# A minibinder for a bacterial phosphoribohydrolase

The target is cytokinin riboside 5'-monophosphate phosphoribohydrolase from Gammaproteobacteria: MLYFLIFLFMKATNNVKMNSWRIFQIMAEFVEGFEALGQINPSVSIFGSARLTKTDKNYKIAQNLSKKLSDAGFDIVSGGGSGIMEAANKGAFLGKSDSIGLNIVLPHEQKPNKYQDVSVNFKYFFARKVMFVHFATAYVYLPGGFGTMDELMEVLTLMQTGKIPKSPIILINKIFWQGLLNWFKKEFVTHKTINPQDLNLIQLVDNSQDALLIINEYYKNHQEKYIGTSMLDANKSL

The starting binder has 81 residues: SEEIRRRIAELAQELRNYTMLIRAIRERIANAEVTYNPERGPEDAARRLAEHNRRMNGVIAVLQAERARVLAEYRRLLAML

This is the structural model for those sequences.
């Protein structure tokens, strides 16, 4: 898939006077991300606040879930920073599968956390956002701020419009998230800006075990999607 | 012929695009850094960097092969002029 997209881009630009070095730098970030994440193992993307400390129950839940998922064979992907991102990477780092950090380079950024088996450093936020979504089997959101909401809304939009397959979207911490879900019902559904069924994309839980069960159940039932795959669907990084 | 010359120009641009992408990937190899984990030491950092470089060099090899195919077609059309 990756090489087909590259070759298609090369043909699509062969009659355009465009030699922007920036475009090729962006493509190189996509190449690196696809090669790092185009592994045989399924992955789970975990999001949450950069600000929560090790003593926060949500930090402990993220770490515990990540360890359990890693031991179950899932690579774990986070934004590579502190807080929940660190907890997710730390749990996977201690587990049997890869801990993956999709780090963003900022002028005054905090350094990537130290619990990454695989690191990809992005200058461009939009290239990094694609990597969180494209390879994930499931998406897990712990409490967070605007960055967490940005990633949640992107995945919801892509699933609603059919741009990515429906798969688990799990919000952990009912107290934190319930207000948002109530607001979606009250405003989006009432004003008919989404269908009521679109809210069925979201699963709300309070602990790592429930999240693990949802993800394992989904994966168990969808492993066969790789059996008998056509040539168009079978190529990953080729 | 005008159509052959137009196609040659398109292939020339495609060749430059492949060259630029390969160069950008080589730049990422040259600038690659991994987060040092003192609990795992310098051998882990070196291993992770080597794995990154191996993956990226594999991509370069594929792109070089495709560029060579485009170059062959470019040369074939030039010979028709």
């Amino acid at each position: 898939m990756l090489y087909f997209l590259i070759f298609l881009f090369m043909k699509a630009t062969n009659n355009v006077k465009m030699n922007s070095w920036r475009i090729f730098q962006i493509m190189a970030e996509f190449v690196e991300g696809f090669e790092a994440l185009g592994q045989i193992n399924p992955s789970v993307s975990i999001f949450g606040s950069a600000r929560l400390t090790k003593t926060d129950k949500n930090y402990k839940i993220a770490q515990n879930l990540s360890k359990k998922l890693s031991d179950a064979g899932f690579d774990i992907v986070s934004g590579g920073g502190s807080g929940i991102m660190e907890a997710a990477n730390k749990g996977a780092f201690l587990g049997k599968s890869d801990s993956i950090g999709l780090n963003i380079v900022l002028p005054h950024e905090q350094k990537p956390n130290k619990y990454q088996d695989v690191s990809v450093n992005f200058k461009y936020f939009f290239a990094r956002k694609v990597m969180f979504v494209h390879f994930a089997t499931a998406y897990v959101y712990l409490p967070g701020g605007f960055g967490t909401m940005d990633e949640l809304m992107e995945v919801l939009t892509l699933m609603q419009t059919g741009k990515i397959p429906k798969s688990p979207i799990i919000l952990i911490n009912k107290i934190f998230w319930q207000g948002l879900l109530n607001w979606f019902k009250k405003e989006f559904v009432t004003h008919k800006t989404i269908n009521p069924q679109d809210l069925n994309l979201i699963q709300l839980v309070d602990n790592s075990q429930d999240a693990l069960l949802i993800i394992n159940e989904y994966y168990k039932n969808h492993q066969e999607k790789y059996i008998g795959t056509s040539m168009l669907d079978a190529n990953k990084s080729l | 012929s005008e159509e052959i010359r137009r196609r040659i120009a398109e292939l020339a641009q495609e060749l430059r695009n492949y060259t630029m992408l390969i160069r950008a990937i080589r730049e990422r190899i040259a600038n690659a850094e991994v987060t040092y984990n003192p609990e795992r030491g310098p051998e882990d950092a070196a291993r992770r960097l080597a794995e990154h470089n191996r993956r990226m060099n594999g991509v370069i090899a594929v792109l070089q092969a495709e560029r060579a195919r485009v170059l062959a077609e470019y040369r074939r059309l030039l010979a028709m002029l």

The site combines a hydrophobic helical surface (target Y3, F7, M10, W21, F24, M27 and V31), an acidic stretch (target E29, E32 and E35) and a flank around target F93 and D117 to N121. The binder's two helices lie across the first two regions, and the segment connecting them reaches the flank.

All structures and outcomes here are computed, not measured. Each design is built on and compared with the template, meaning the best binder so far.

## The helical face and its edges

Does Q13F+E27F+H52N+E66W weaken binding?

Yes, it is predicted to. Binder F13, F27 and W66 all find target surface to rest on, but position 27 loses its hydrogen bond to target Q25, position 66 leaves target F7, and binder N52 only grazes target E32. The added aromatic contact may not repay those losses.

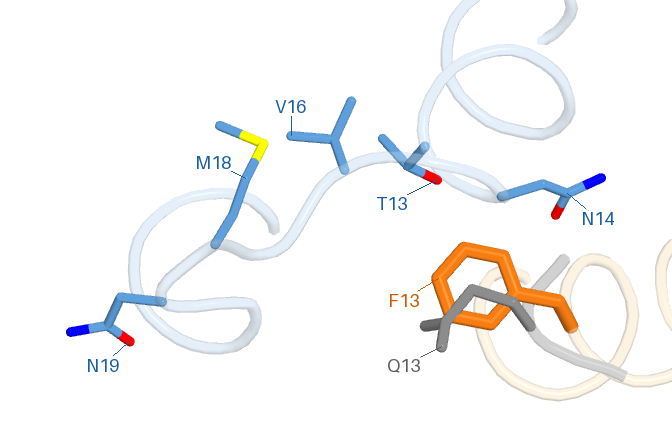
Q13F near target T13 and N14, with the old side chain gray, the new one orange and target residues blue. Throughout, dashed lines are the polar contacts of just the one model drawn; only those that persist from model to model count as bonds in the text.

Is N17Q+Y18L+Y36R+H52S likely to strengthen binding?

No, predicted binding is much weaker. Binder Q17 stays against target M10 and F24, and binder R36, like the tyrosine before it, makes little contact. The smaller residues are the likelier culprits: Y18L lets go of target F7 and M10, and H52S of target E32.

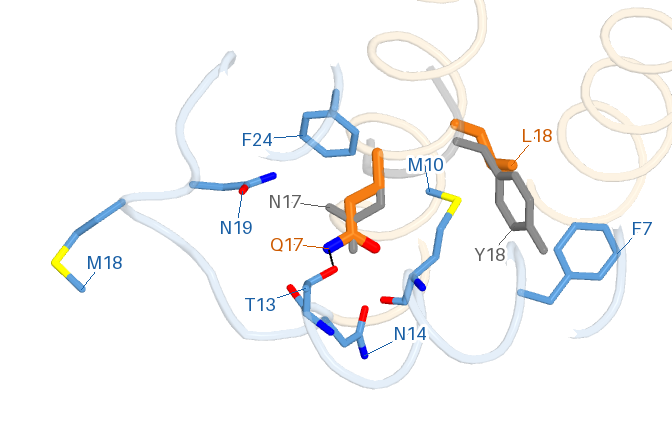
N17Q+Y18L beside target F7, M10 and F24.

A basic question: what does L21Q do to affinity?

It reduces predicted affinity. The leucine sits against target M10 and M27, while glutamine exchanges the first of these for target F24. A polar amide is probably a poor match for such oily neighbors.

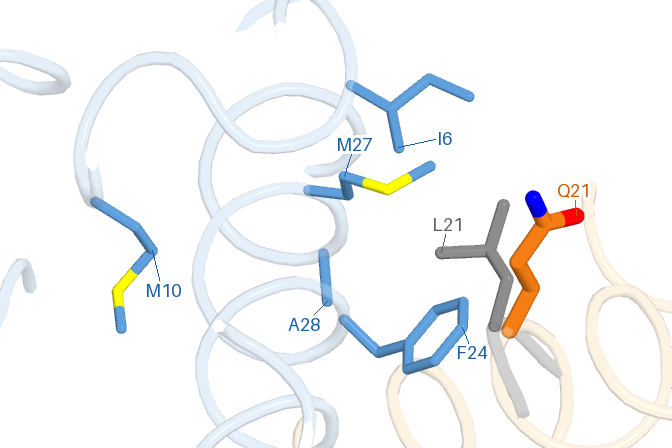
L21Q among target M10, F24 and M27.

Does the R28Q+R40Q+E66Q variant gain or lose affinity?

It loses a great deal of predicted affinity, and its placement on the target becomes uncertain. In the template, binder R28 forms salt bridges with target E29 and E32, binder R40 forms one with target D117, and binder E66 touches target F7. Neutral glutamine cannot replace those charge pairs, which may explain the drop.

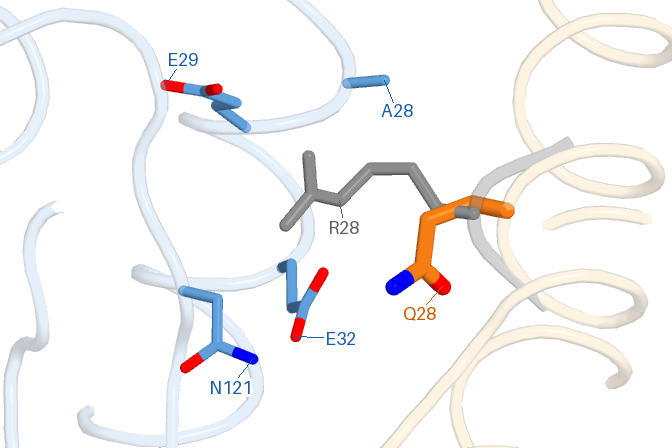
R28Q overlaid on the template's pose, near target E29, E32 and N121.

Would E10D+Y18F+R23Q+V59L improve, impair or maintain binding?

It is expected to impair binding. Binder positions 18, 23 and 59 keep their partners, and binder D10 adds a backbone hydrogen bond to target N14, so the contacts do not explain the loss.

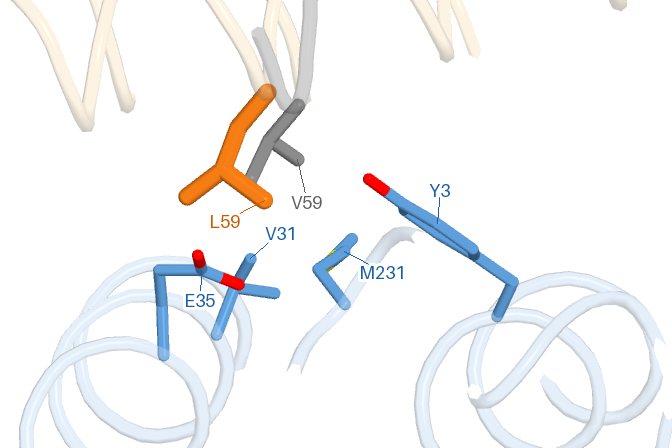
V59L beside target Y3, V31 and E35.

Does N17Y+Y18V+R48M+M56Y weaken binding?

Yes, severely in the prediction, which finds no reliable bound arrangement. The substitutions add bulk beside target F24 and E32, remove the ring lying on target F7 and M10, and take away a positive charge near target D117. Any of these could contribute.

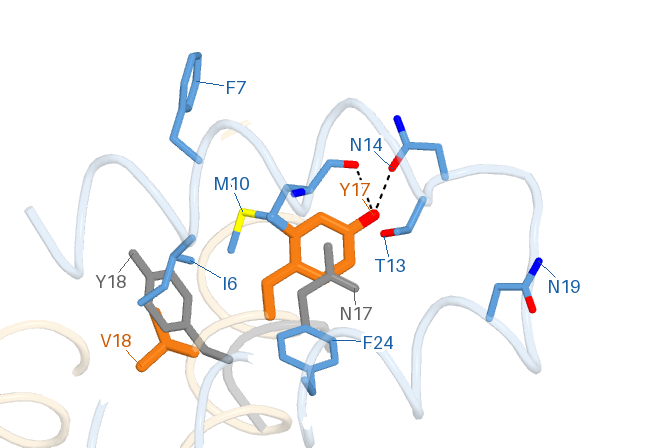
N17Y+Y18V near target F7, M10 and F24.

Is E14D likely to strengthen binding?

No, it is predicted to weaken it. The shorter aspartate gains a salt bridge with target K11 and a hydrogen bond to target N14, but gives up glutamate's packing against target M10. Polar contacts compete with water, so these may be worth less than they appear.

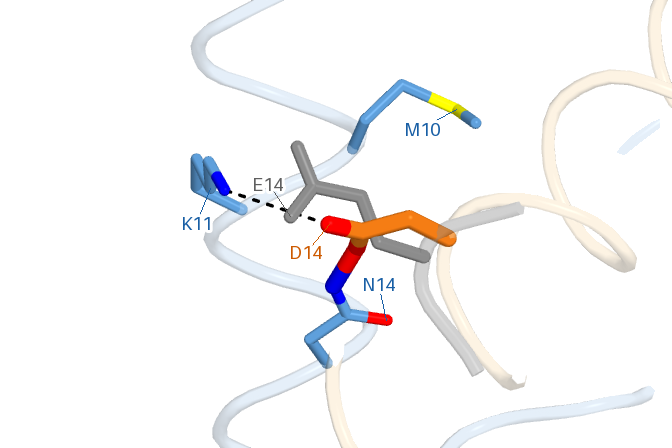
E14D with target M10, K11 and N14.

What does R7L+E10W+R23Y+R28H do to affinity?

It sharply reduces predicted affinity, leaving the new contacts unknown. In the template, binder R7 and E10 have little or no contact, while binder R23 leans on target W21. Histidine at binder position 28 is shorter than arginine and mostly neutral, so it probably forfeits the salt bridges to target E29 and E32.

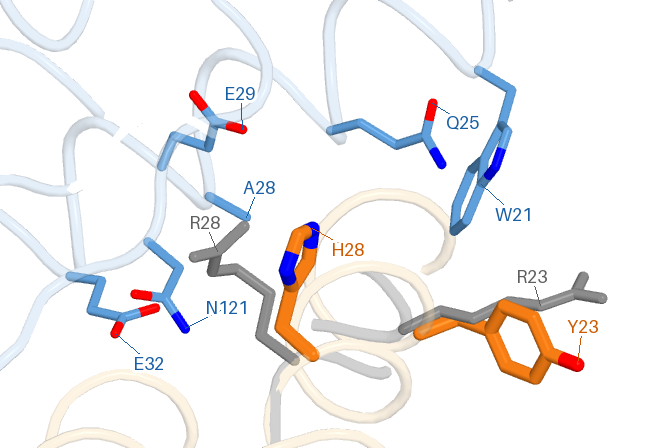
R23Y+R28H overlaid on the template's pose, near target W21, E29 and E32.

Does A24R+R48D+M56Q gain or lose affinity?

It loses heavily in predicted affinity, with no dependable model of the complex. Binder A24 nestles against target W21 and F24, where arginine may not fit. R48D could also repel target D117, and M56Q alters a residue resting on target E32.

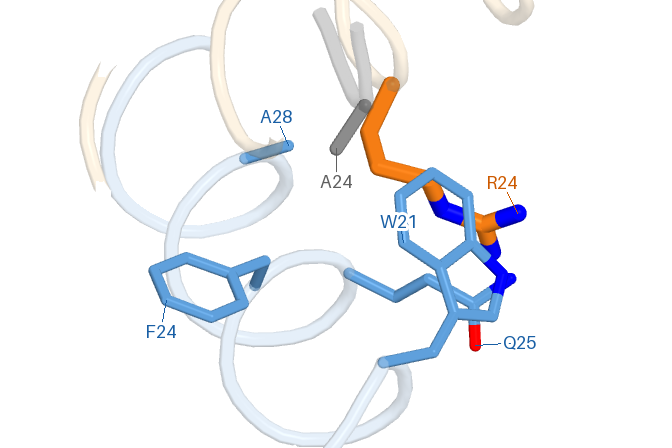
A24R overlaid on the template's pose, beside target W21 and F24.

## The second helix and the periphery

Would V59T improve, impair or maintain binding?

It is predicted to improve binding, and this design becomes the template. Threonine keeps valine's branched shape and its contact with target Y3 and V31, while adding a hydrogen bond to target E35. It seems well suited to this border between oily and acidic surfaces.

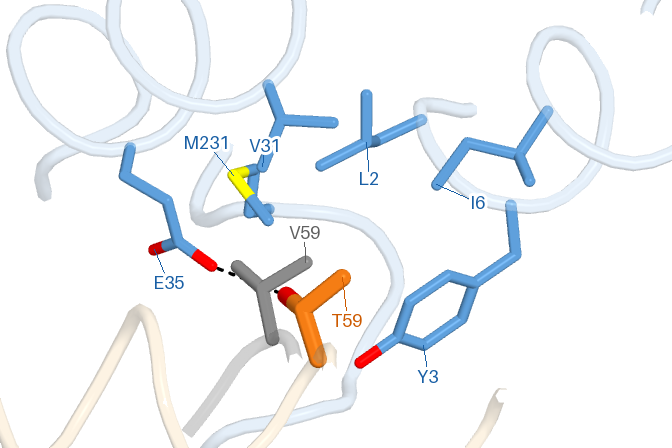
V59T with target Y3, V31 and E35.

Does E14Q+T19A+L81Q weaken binding?

No, modelled binding is about the same, so the template stays. Binder position 14 shifts from target N14 to target M10, and binder positions 19 and 81 have no lasting contact before or after.

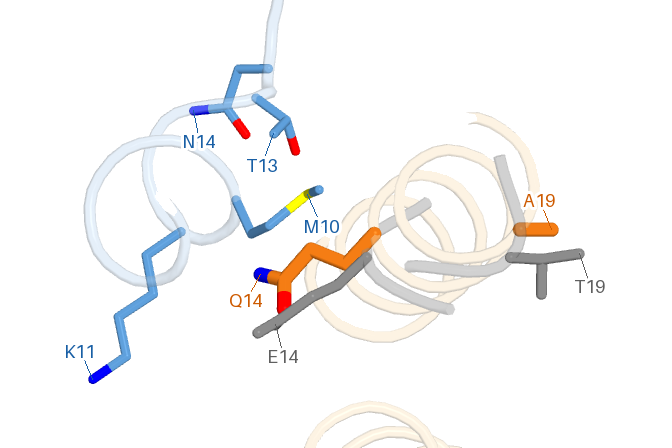
E14Q+T19A with target M10 and N14.

Is E14Q+V70K+R75E likely to strengthen binding?

Yes, predicted binding is stronger, and all three substitutions join the template. Binder Q14 touches target N14 as the glutamate does, and positions 70 and 75 stay off the interface. Elsewhere, binder L21 picks up target M10 and binder V62 picks up target F7. The binder may settle better, but no single substitution can be credited.

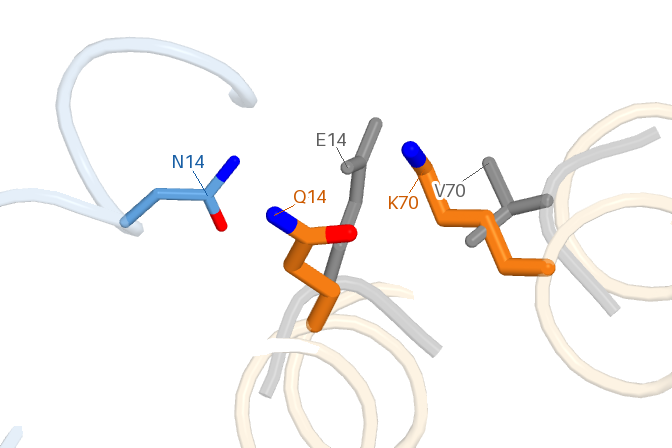
E14Q+V70K with target N14.

## The connecting segment, acidic stretch and outer surface

What does Q14H+I25M+N37Y do to affinity?

It greatly lowers computed affinity, and the binder cannot be placed with confidence. In the template, binder Q14 meets target N14, binder I25 fits against target A28 and V31, and binder N37 hydrogen-bonds to target D117 and the backbone of target F93. Differently shaped side chains may disrupt these fits.

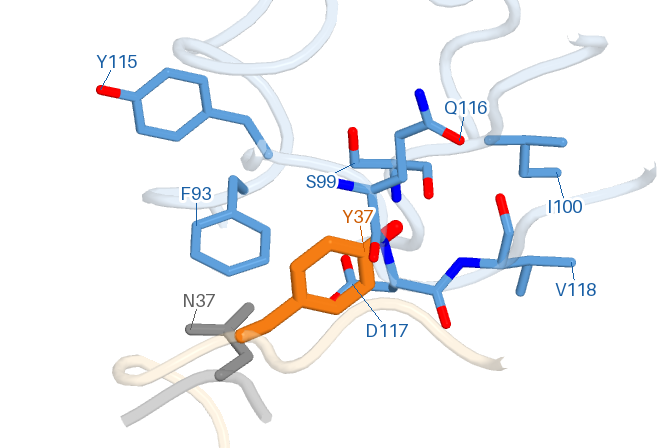
N37Y overlaid on the template's pose, near target F93 and D117.

Does E27Q+R28K+R48Y+R55E gain or lose affinity?

It suffers a large predicted loss, and the bound structure is unclear. R48Y removes a salt bridge with target D98, R55E puts an acid beside target E35, and E27Q changes a neighbor of target W21. R28K retains the charge, though lysine may not reproduce arginine's simultaneous bonds to target E29, E32 and N121.

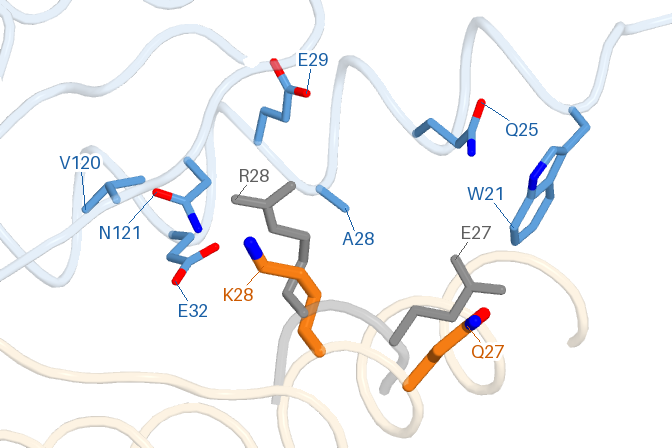
E27Q+R28K overlaid on the template's pose, near target W21, E29, E32 and N121.

Would I4R+A9E+T19A+R54Q improve, impair or maintain binding?

It improves predicted binding, and all four substitutions are carried forward. None of these positions holds a contact with the target before or after, so the effect is probably indirect. Binder E33 gains hydrogen bonds to target N121, while binder T35 and N37 lose some contacts along the flank.

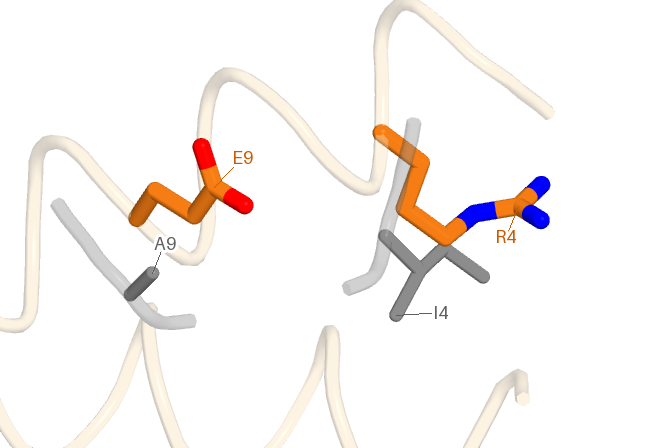
I4R+A9E, with no target residue near enough to be drawn.

Does N17Y+E27N+E33K+V34F weaken binding?

Yes, predicted binding is far weaker, with no trustworthy placement. In the template, binder N17 hydrogen-bonds to target T13 and N19, and binder V34 tucks against target E32, A36 and V120. Large rings may crowd both spots. E27N and E33K also change the partners of target W21 and N121, so the cause is unresolved.

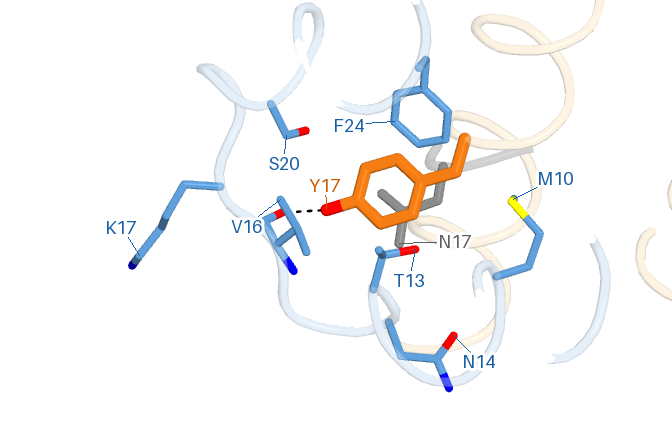
N17Y near target M10, T13 and F24.

## The whole interface

The best design carries I4R+A9E+E14Q+T19A+R54Q+V59T+V70K+R75E and is predicted to bind far better than the starting binder.

Its sequence is: SEERRRRIEELAQQLRNYAMLIRAIRERIANAEVTYNPERGPEDAARRLAEHNQRMNGTIAVLQAERARKLAEYERLLAML

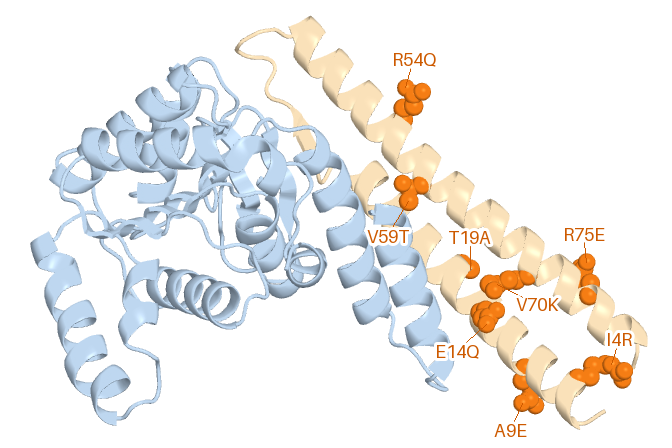
The final complex, with the target pale blue, the binder pale orange and side chains that differ from the start as orange spheres.

On the binder's first helix, the predictions favor a hydrophobic face of Y18, M20, L21, a small A24 and I25, covering the target surface from F7 to V31, with a compact, polar N17 alongside. They favor binder arginines opposite the acids: R28 for target E29 and E32, R40 for target D117, R48 for target D98 and R55 for target E35. Binder T59 supplies a small hydrogen-bonding side chain for target E35, and binder residues 33 to 37 pair through their backbone with target D117 to N121.

Single substitutions support threonine at binder position 59 and argue against glutamine at 21 and aspartate at 14. Less directly, since these changes come in groups, the predictions favor keeping the interface arginines and the ring at 18, and avoiding bulky side chains at binder positions 17, 24, 34 and 37.